The site considered here on RibT, a protein from Bacilli, posed a mixed chemical problem. It combined a helical face with exposed hydrophobic side chains and loops rich in charge and open backbone. A binder would have to cover greasy surface without stranding polar groups away from water.

The target: MLIRYKKAFEKIAMGLLSFMPNEKDLKKLQQTMKQYETEDNWQLFLWKEEDIVGLIGAFKTDSTLEVQHISVNPSHRHEGIGKSMVKHLREMHSELEVKPNSDTASFFEKCDEPELCSENREEQ

The starting design, a 66-residue helical minibinder: NNITYREVMRLIFKIIQRGSDEEVKREIEKIRDRVEELGKQGKISEEQLKELLNILEIYKKVLQQQ

Modelled complex:
Amino acid sequence: MLIRYKKAFEKIAMGLLSFMPNEKDLKKLQQTMKQYETEDNWQLFLWKEEDIVGLIGAFKTDSTLEVQHISVNPSHRHEGIGKSMVKHLREMHSELEVKPNSDTASFFEKCDEPELCSENREEQ
Amino acid sequence: NNITYREVMRLIFKIIQRGSDEEVKREIEKIRDRVEELGKQGKISEEQLKELLNILEIYKKVLQQQ
Repeated sequence: MLIRYKKAFEKIAMGLLSFMPNEKDLKKLQQTMKQYETEDNWQLFLWKEEDIVGLIGAFKTDSTLEVQHISVNPSHRHEGIGKSMVKHLREMHSELEVKPNSDTASFFEKCDEPELCSENREEQ
Repeated sequence: NNITYREVMRLIFKIIQRGSDEEVKREIEKIRDRVEELGKQGKISEEQLKELLNILEIYKKVLQQQ
């Protein structure tokens, strides 16, 4: 399930963030964590099963959520966790358009097939 | 190889989430030694080695600041 970041999760969040191309050193990671902790428009969420295994972070405007960070523990990749995080973020903010930035665009290309991101087929 | 890399990464994140700061500090050093040995044995790729060493160094520094 998708839960809000708290300071208590800082260590696991920093480790997951370090897989993103622009988050490779401690100083940058600490700046990113401070941004999510102090700026209301920057929202960070964690994917918790038994343990926390993924994260998704976004910049919120009046009409959009631009995904800045998305990361899954390499040991849990290929389980659809990334797609699940995007789906839950969309459900949480149904009034906003969830879209990628340049760093997350390649991940969203793999999620641009709606049937792969929606498992519960109804009459639609 | 990809299986070894995944298992080491699983171990790192399990320890970080479940251990006390003192336990994590001790275990991170042990894992670092093991990762360097795996790299010398060719059991993980050069890219996997760099990534594992980077995340371990980040955690070492974080724990020193606390």

The structures and the effects of every edit were computed, not measured. Each mutant was built on the best design so far, the baseline, and compared with it. Positions always refer to the binder, while names like F19 mean target residues unless marked otherwise.

## Mutant 1

R to Y at position 18 replaced salt bridges to E50 and D51, and I to M at 58 replaced a contact with L29. The pair rendered the binder neither more nor less potent in prediction, so the baseline stayed. Tyrosine hydrogen-bonded to D51 and methionine also reached M14, perhaps offsetting the lost bridges.

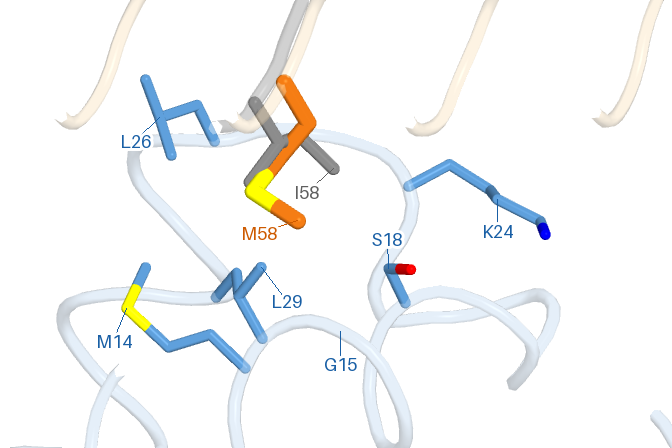
I to M at 58 near M14 and L29, with the old side chain gray, the new one orange and target residues blue. In every panel, a dashed line is a polar contact in that particular model; the text goes by what most predictions agree on, which may be fewer bonds.

## Mutant 2

Let's talk about I to P at position 3, Y to F at 5, N to Y at 54 and V to I at 62. Position 3 had no lasting contact, 5 touched P74, 54 hydrogen-bonded to K24's backbone, and 62 met K11 and M14. The edits helped predicted binding, and all four entered the baseline. The new tyrosine lay along S18 and the E23 to L26 stretch, hydrogen-bonding to the backbone of E23, D25 and L26. The other three kept their roles, making it the likeliest contributor, though it was never tested alone.

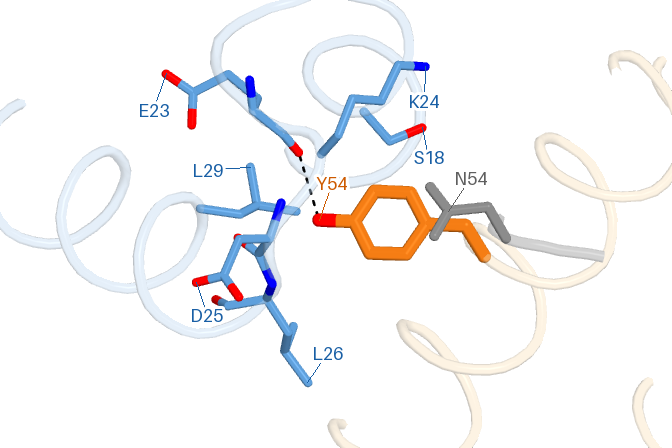
N to Y at 54 beside S18 and E23 through L26.

## Mutant 3

E to D at position 51 changed a residue grazing K24, and I to N at 62 changed one resting against K11 and M14. In this variant, the binder's predicted hold was about unchanged, and the baseline stood. Aspartate formed a salt bridge with K24, possibly compensating for asparagine's faint contact.

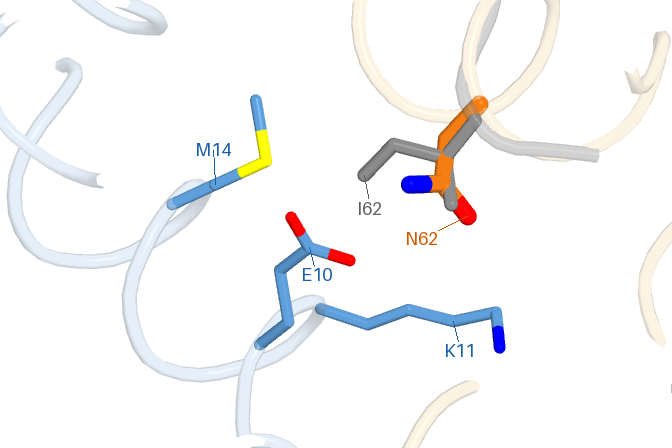
I to N at 62 near E10, K11 and M14.

## Mutant 4

I to L at position 16 altered a contact with K11 and I12, while Y to F at 59 removed a hydroxyl bonded to K11's backbone. These rendered the binder less potent in prediction and were dropped. Leucine lost I12, and phenylalanine, unable to make that bond, met G15 instead. Either loss could have mattered.

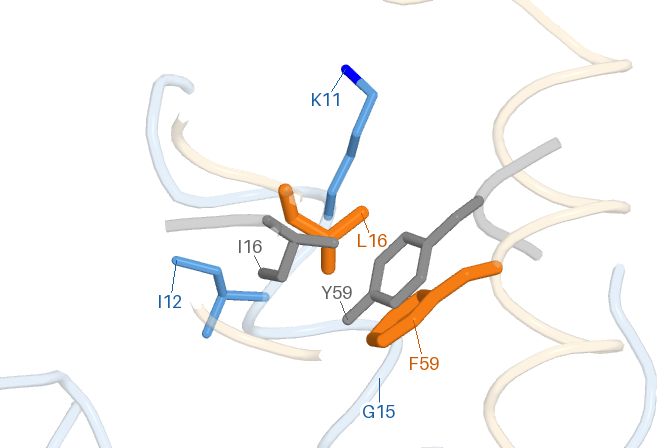
Y to F at 59 and I to L at 16 around K11, I12 and G15.

## Mutant 5

Let's talk about I to M at position 16, Q to N at 17, E to N at 51 and K to L at 61. The originals touched, respectively, K11 and I12, I12 and I52, K24 faintly, and L26. Predicted binding suffered badly, and none was kept. Methionine only skimmed its partners, and the asparagine at 17 kept a backbone hydrogen bond to I52 but no longer nestled against it. A looser fit there was a plausible cause.

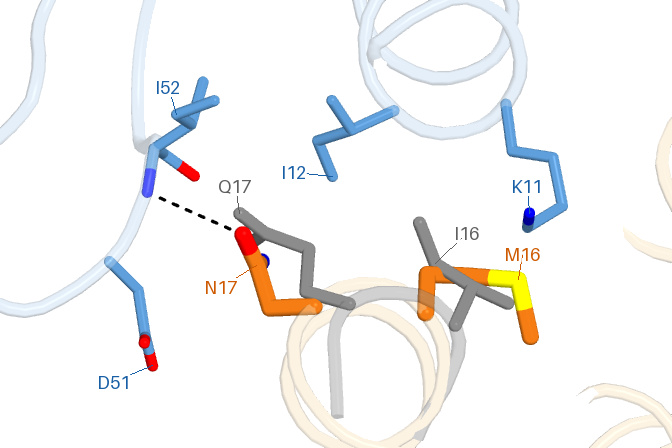
Q to N at 17 and I to M at 16 near I12 and I52.

## Mutant 6

F to Q at position 13 replaced a ring surrounded by I12, G15, L16, F19 and N73. With it came R to M at 18 (bridging E50 and D51), I to L at 58 (on M14 and L29) and K to R at 61 (on L26). The modelled hold was weaker, so the baseline remained. The binder shifted, glutamine abandoned most of the hydrophobic patch, and methionine found no partner. Both greasy and charged contacts had gone, probably sharing the blame.

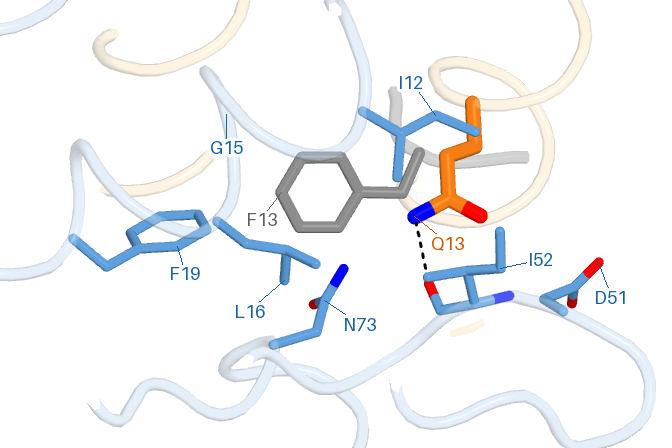
F to Q at 13 among I12, L16, F19 and I52.

## Mutant 7

R to Q at position 18 removed the charge facing E50 and D51, and I to E at 55 added one against G15. This rendered the binder far less potent in prediction, and it was discarded. Glutamine merely brushed D51. Glutamate hydrogen-bonded to S18 but sat against F19, likely a costly place for a charge.

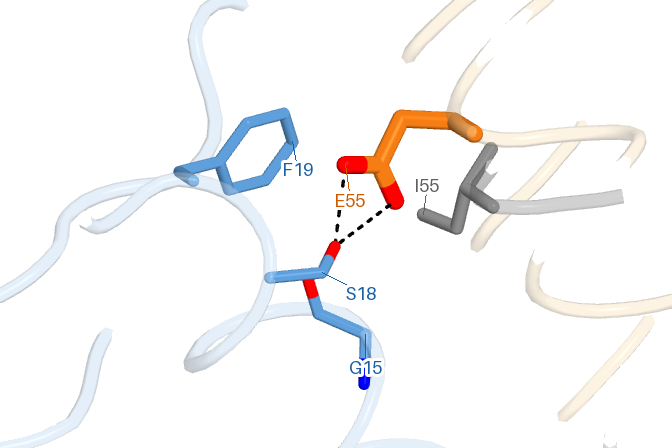
I to E at 55 beside G15, S18 and F19.

## Mutant 8

Let's talk about F to T at position 5, which touched P74, and Q to V at 48, which had no regular partner. They hurt predicted binding and were left behind. Neither new residue engaged the target. Aromatic rings stack well on proline, so losing that contact seemed the simplest explanation.

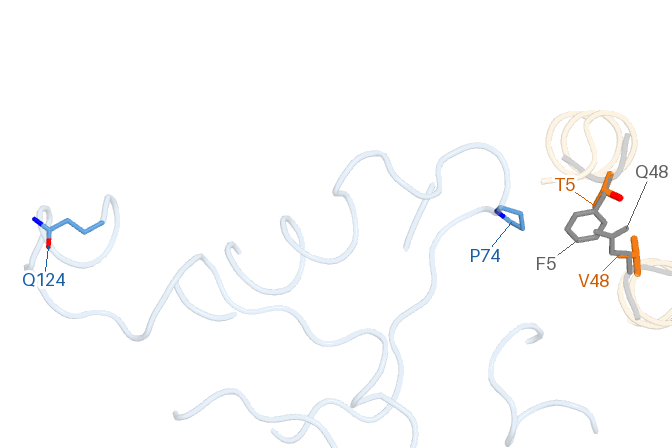
F to T at 5 and Q to V at 48, with P74 and Q124.

## Mutant 9

F to M at position 13 changed the ring in the I12, L16 and F19 patch, while I to L at 28 lay away from the interface. The predicted hold was much weaker, and the baseline stayed. Methionine kept most contacts but lost L16. A flexible chain may have filled the space poorly, though an effect of 28 on the fold remained possible.

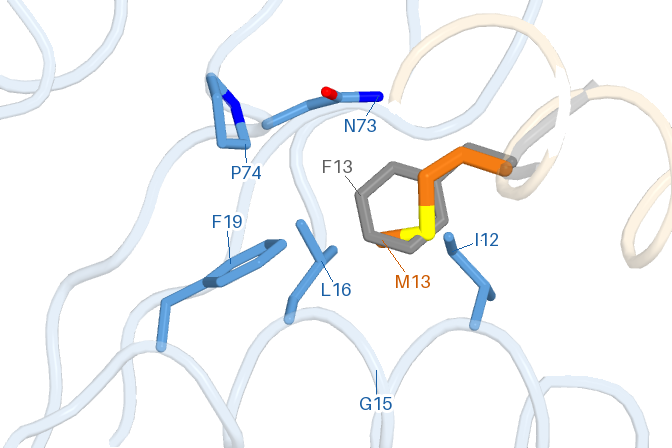
F to M at 13 facing I12, L16 and F19.

## Mutant 10

D to E at position 21 lengthened K11's salt-bridge partner, and Y to W at 54 enlarged the ring along E23 to L26. Predicted potency was about the same, and neither was adopted. Glutamate hardly reached K11. Tryptophan traded the loop's hydrogen bonds for bonds to S18 and contact with F19, suggesting that a large ring had another way to fit.

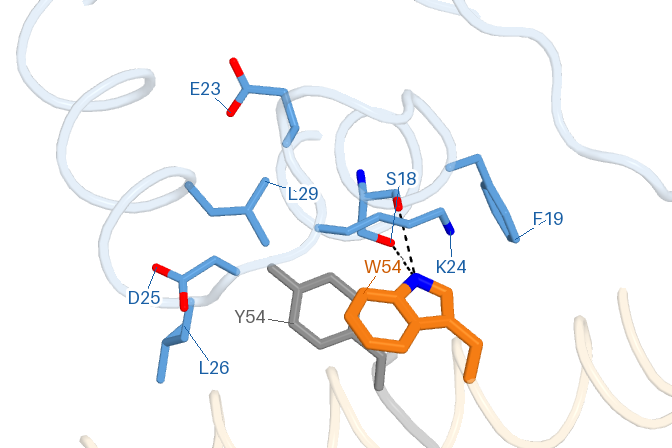
Y to W at 54 near S18, F19 and K24.

## Mutant 11

Let's talk about F to L at position 13, Q to D at 17, E to R at 51 and Y to E at 54. The originals met the hydrophobic patch, I12 and I52, K24 faintly, and the E23 to L26 stretch. Predicted binding fell sharply, and all were rejected. Leucine lost G15 and L16, aspartate approached the like-charged D51, and arginine had no partner. Glutamate offered only a salt bridge to K24, probably a poor substitute for a ring.

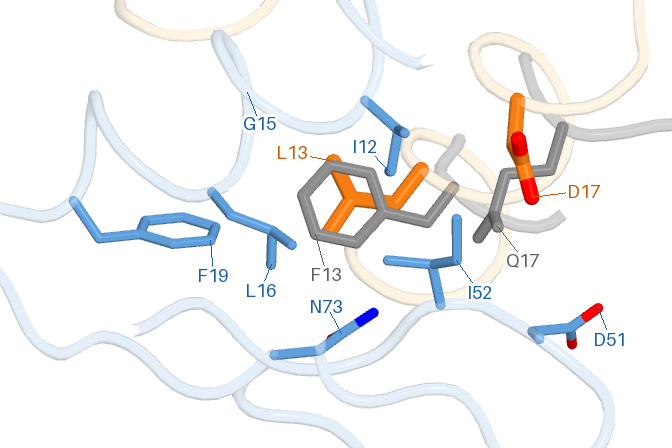
F to L at 13 and Q to D at 17 near L16, F19 and D51.

## Mutant 12

F to S at position 5 and M to L at 9 changed residues on P74, the latter also on F19. Q to E at 17 and R to K at 18 changed the partners of I52 and of E50 and D51. The modelled hold was far weaker, leaving the baseline in place. Leucine kept its contacts, but serine lost P74, lysine bridged only D51, and glutamate likely repelled that same aspartate.

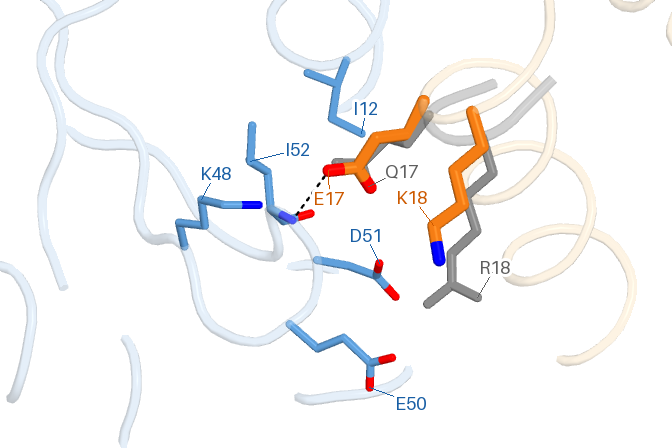
Q to E at 17 and R to K at 18 near E50, D51 and I52.

## Mutant 13

N to S at positions 1 and 2, both clear of the target, accompanied Y to Q at 54 (along E23 to L26) and I to A at 55 (on G15). These rendered the binder much less potent in prediction and were set aside. Glutamine only grazed K24, and alanine F19, so the third helix probably lost much of its grip.

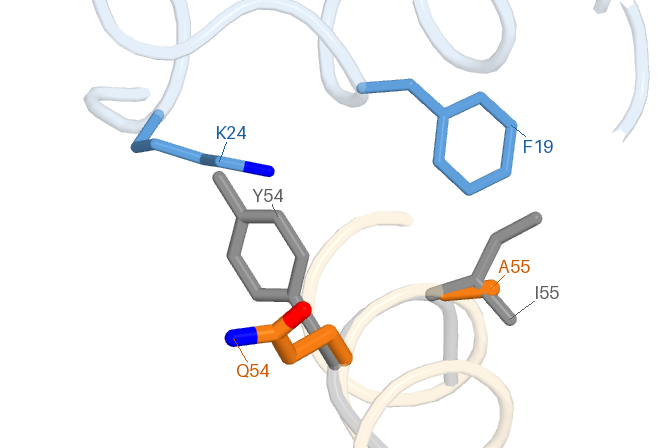
Y to Q at 54 and I to A at 55 near F19 and K24, with the old binder laid onto the new pose.

## Mutant 14

Let's talk about R to Y at position 18, the partner of E50 and D51, now with K to Q at 61, on L26. The pair hurt predicted binding and was not kept. Glutamine still touched L26, and tyrosine again hydrogen-bonded to D51. The lost bridges may have shown their cost without mutant 1's methionine, but the baseline and the edit at 61 differed too.

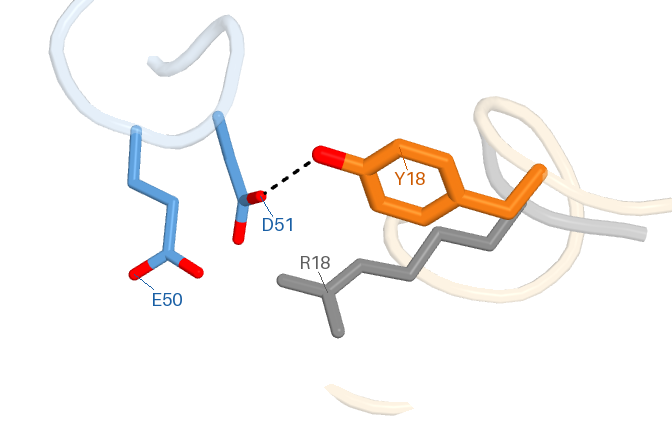
R to Y at 18 beside E50 and D51.

## Mutant 15

M to V at position 9 shrank a residue against F19 and P74, and D to N at 21 neutralized K11's salt-bridge partner. In this variant, the predicted hold was stronger, and both edits joined the baseline. Valine kept the same partners, asparagine scarcely touched K11, and the binder's R6 lost its hydrogen bonds to the backbone of P74 and S75. The contacts did not explain the gain.

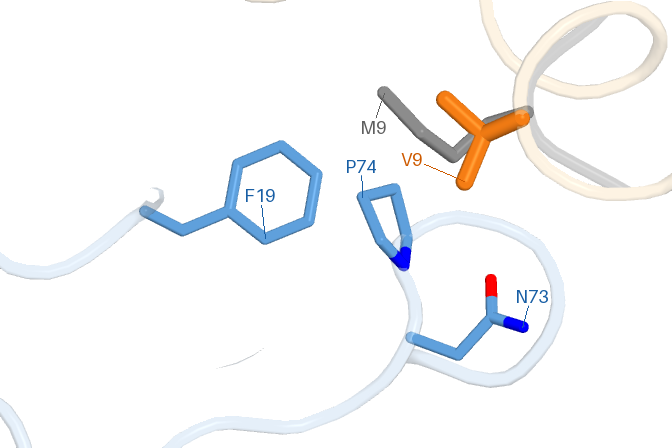
M to V at 9 near F19 and P74.

## Mutant 16

The edits were R to H at position 10 (on S75), E to R at 51 (by now touching F19 and bridging K24), Y to F at 54 (along E23 to L26) and K to L at 61 (on L26). They lowered predicted potency and were dropped. Positions 10 and 61 kept their partners. Phenylalanine lost the backbone hydrogen bonds and arginine faced the positive K24, both plausible costs.

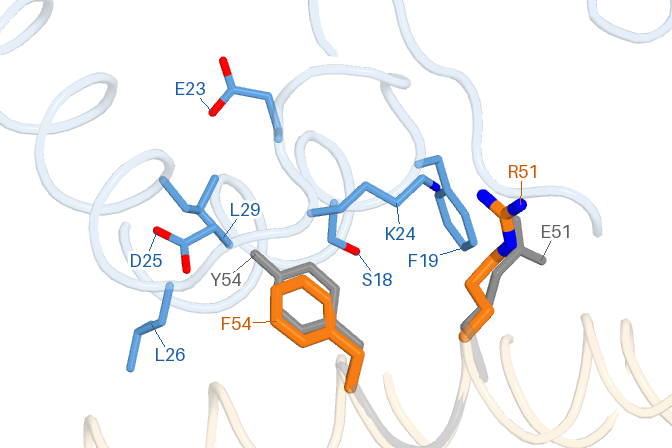
Y to F at 54 and E to R at 51 near E23, K24 and D25.

## Mutant 17

Let's talk about R to M at position 6, F to Y at 13, I to M at 16 and E to N at 51. The originals touched P74 and S75, the hydrophobic patch, K11 and I12, and F19 and K24. Predicted binding was hurt severely, so the baseline held. Tyrosine hydrogen-bonded to the backbone of G15 and L16 but lost F19, the methionines lost P74 and I12, and asparagine reduced the K24 bridge to a hydrogen bond. The new bonds apparently could not repay those losses.

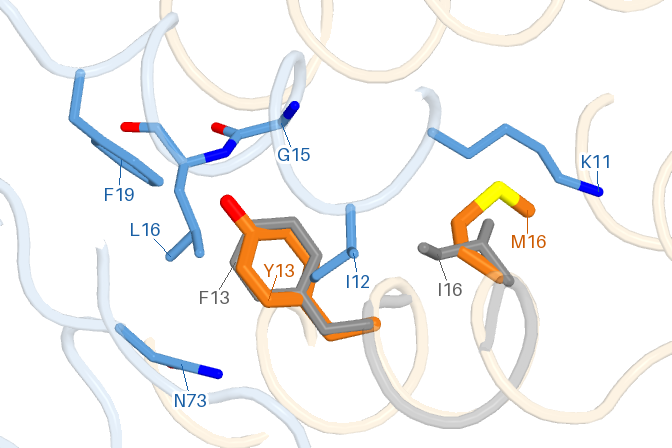
F to Y at 13 and I to M at 16 around I12, G15, L16 and F19.

## What the target wanted

The best design was mutant 15, which carried the edits of mutant 2 as well and had a confidently predicted interface: NNPTFREVVRLIFKIIQRGSNEEVKREIEKIRDRVEELGKQGKISEEQLKELLYILEIYKKILQQQ

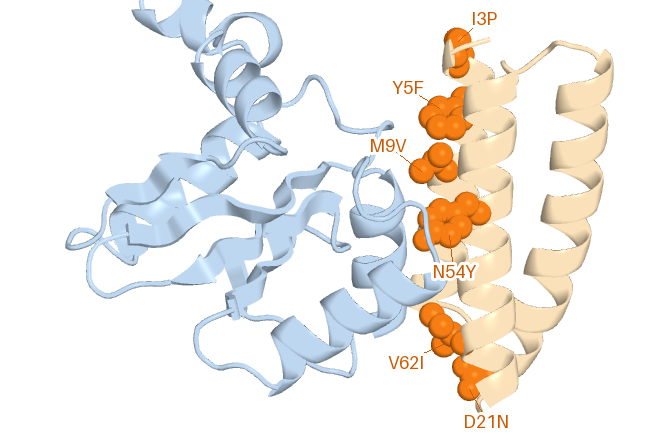
The final complex, with the target pale blue, the binder pale orange and side chains changed from the start as orange spheres.

Edits always came in groups, so the preferences of single positions remained inferences. The predictions favored phenylalanine at 13 over I12, L16 and F19, isoleucine at 16 and 55 beside that patch, and a ring at 5 on P74, with compact valine nearby at 9. Position 54 suited a large aromatic able to hydrogen-bond, either tyrosine or tryptophan.

Around the edges, they favored neutral glutamine at 17 for I52, arginine at 18 for E50 and D51, an acid at 51 near K24, and tyrosine at 59 for K11's backbone. Positions 21 and 62 appeared more forgiving. The things to avoid were replacing the ring at 13, small or non-aromatic polar residues at 5 and 54, a charge at 55, and like charges facing D51 or K24.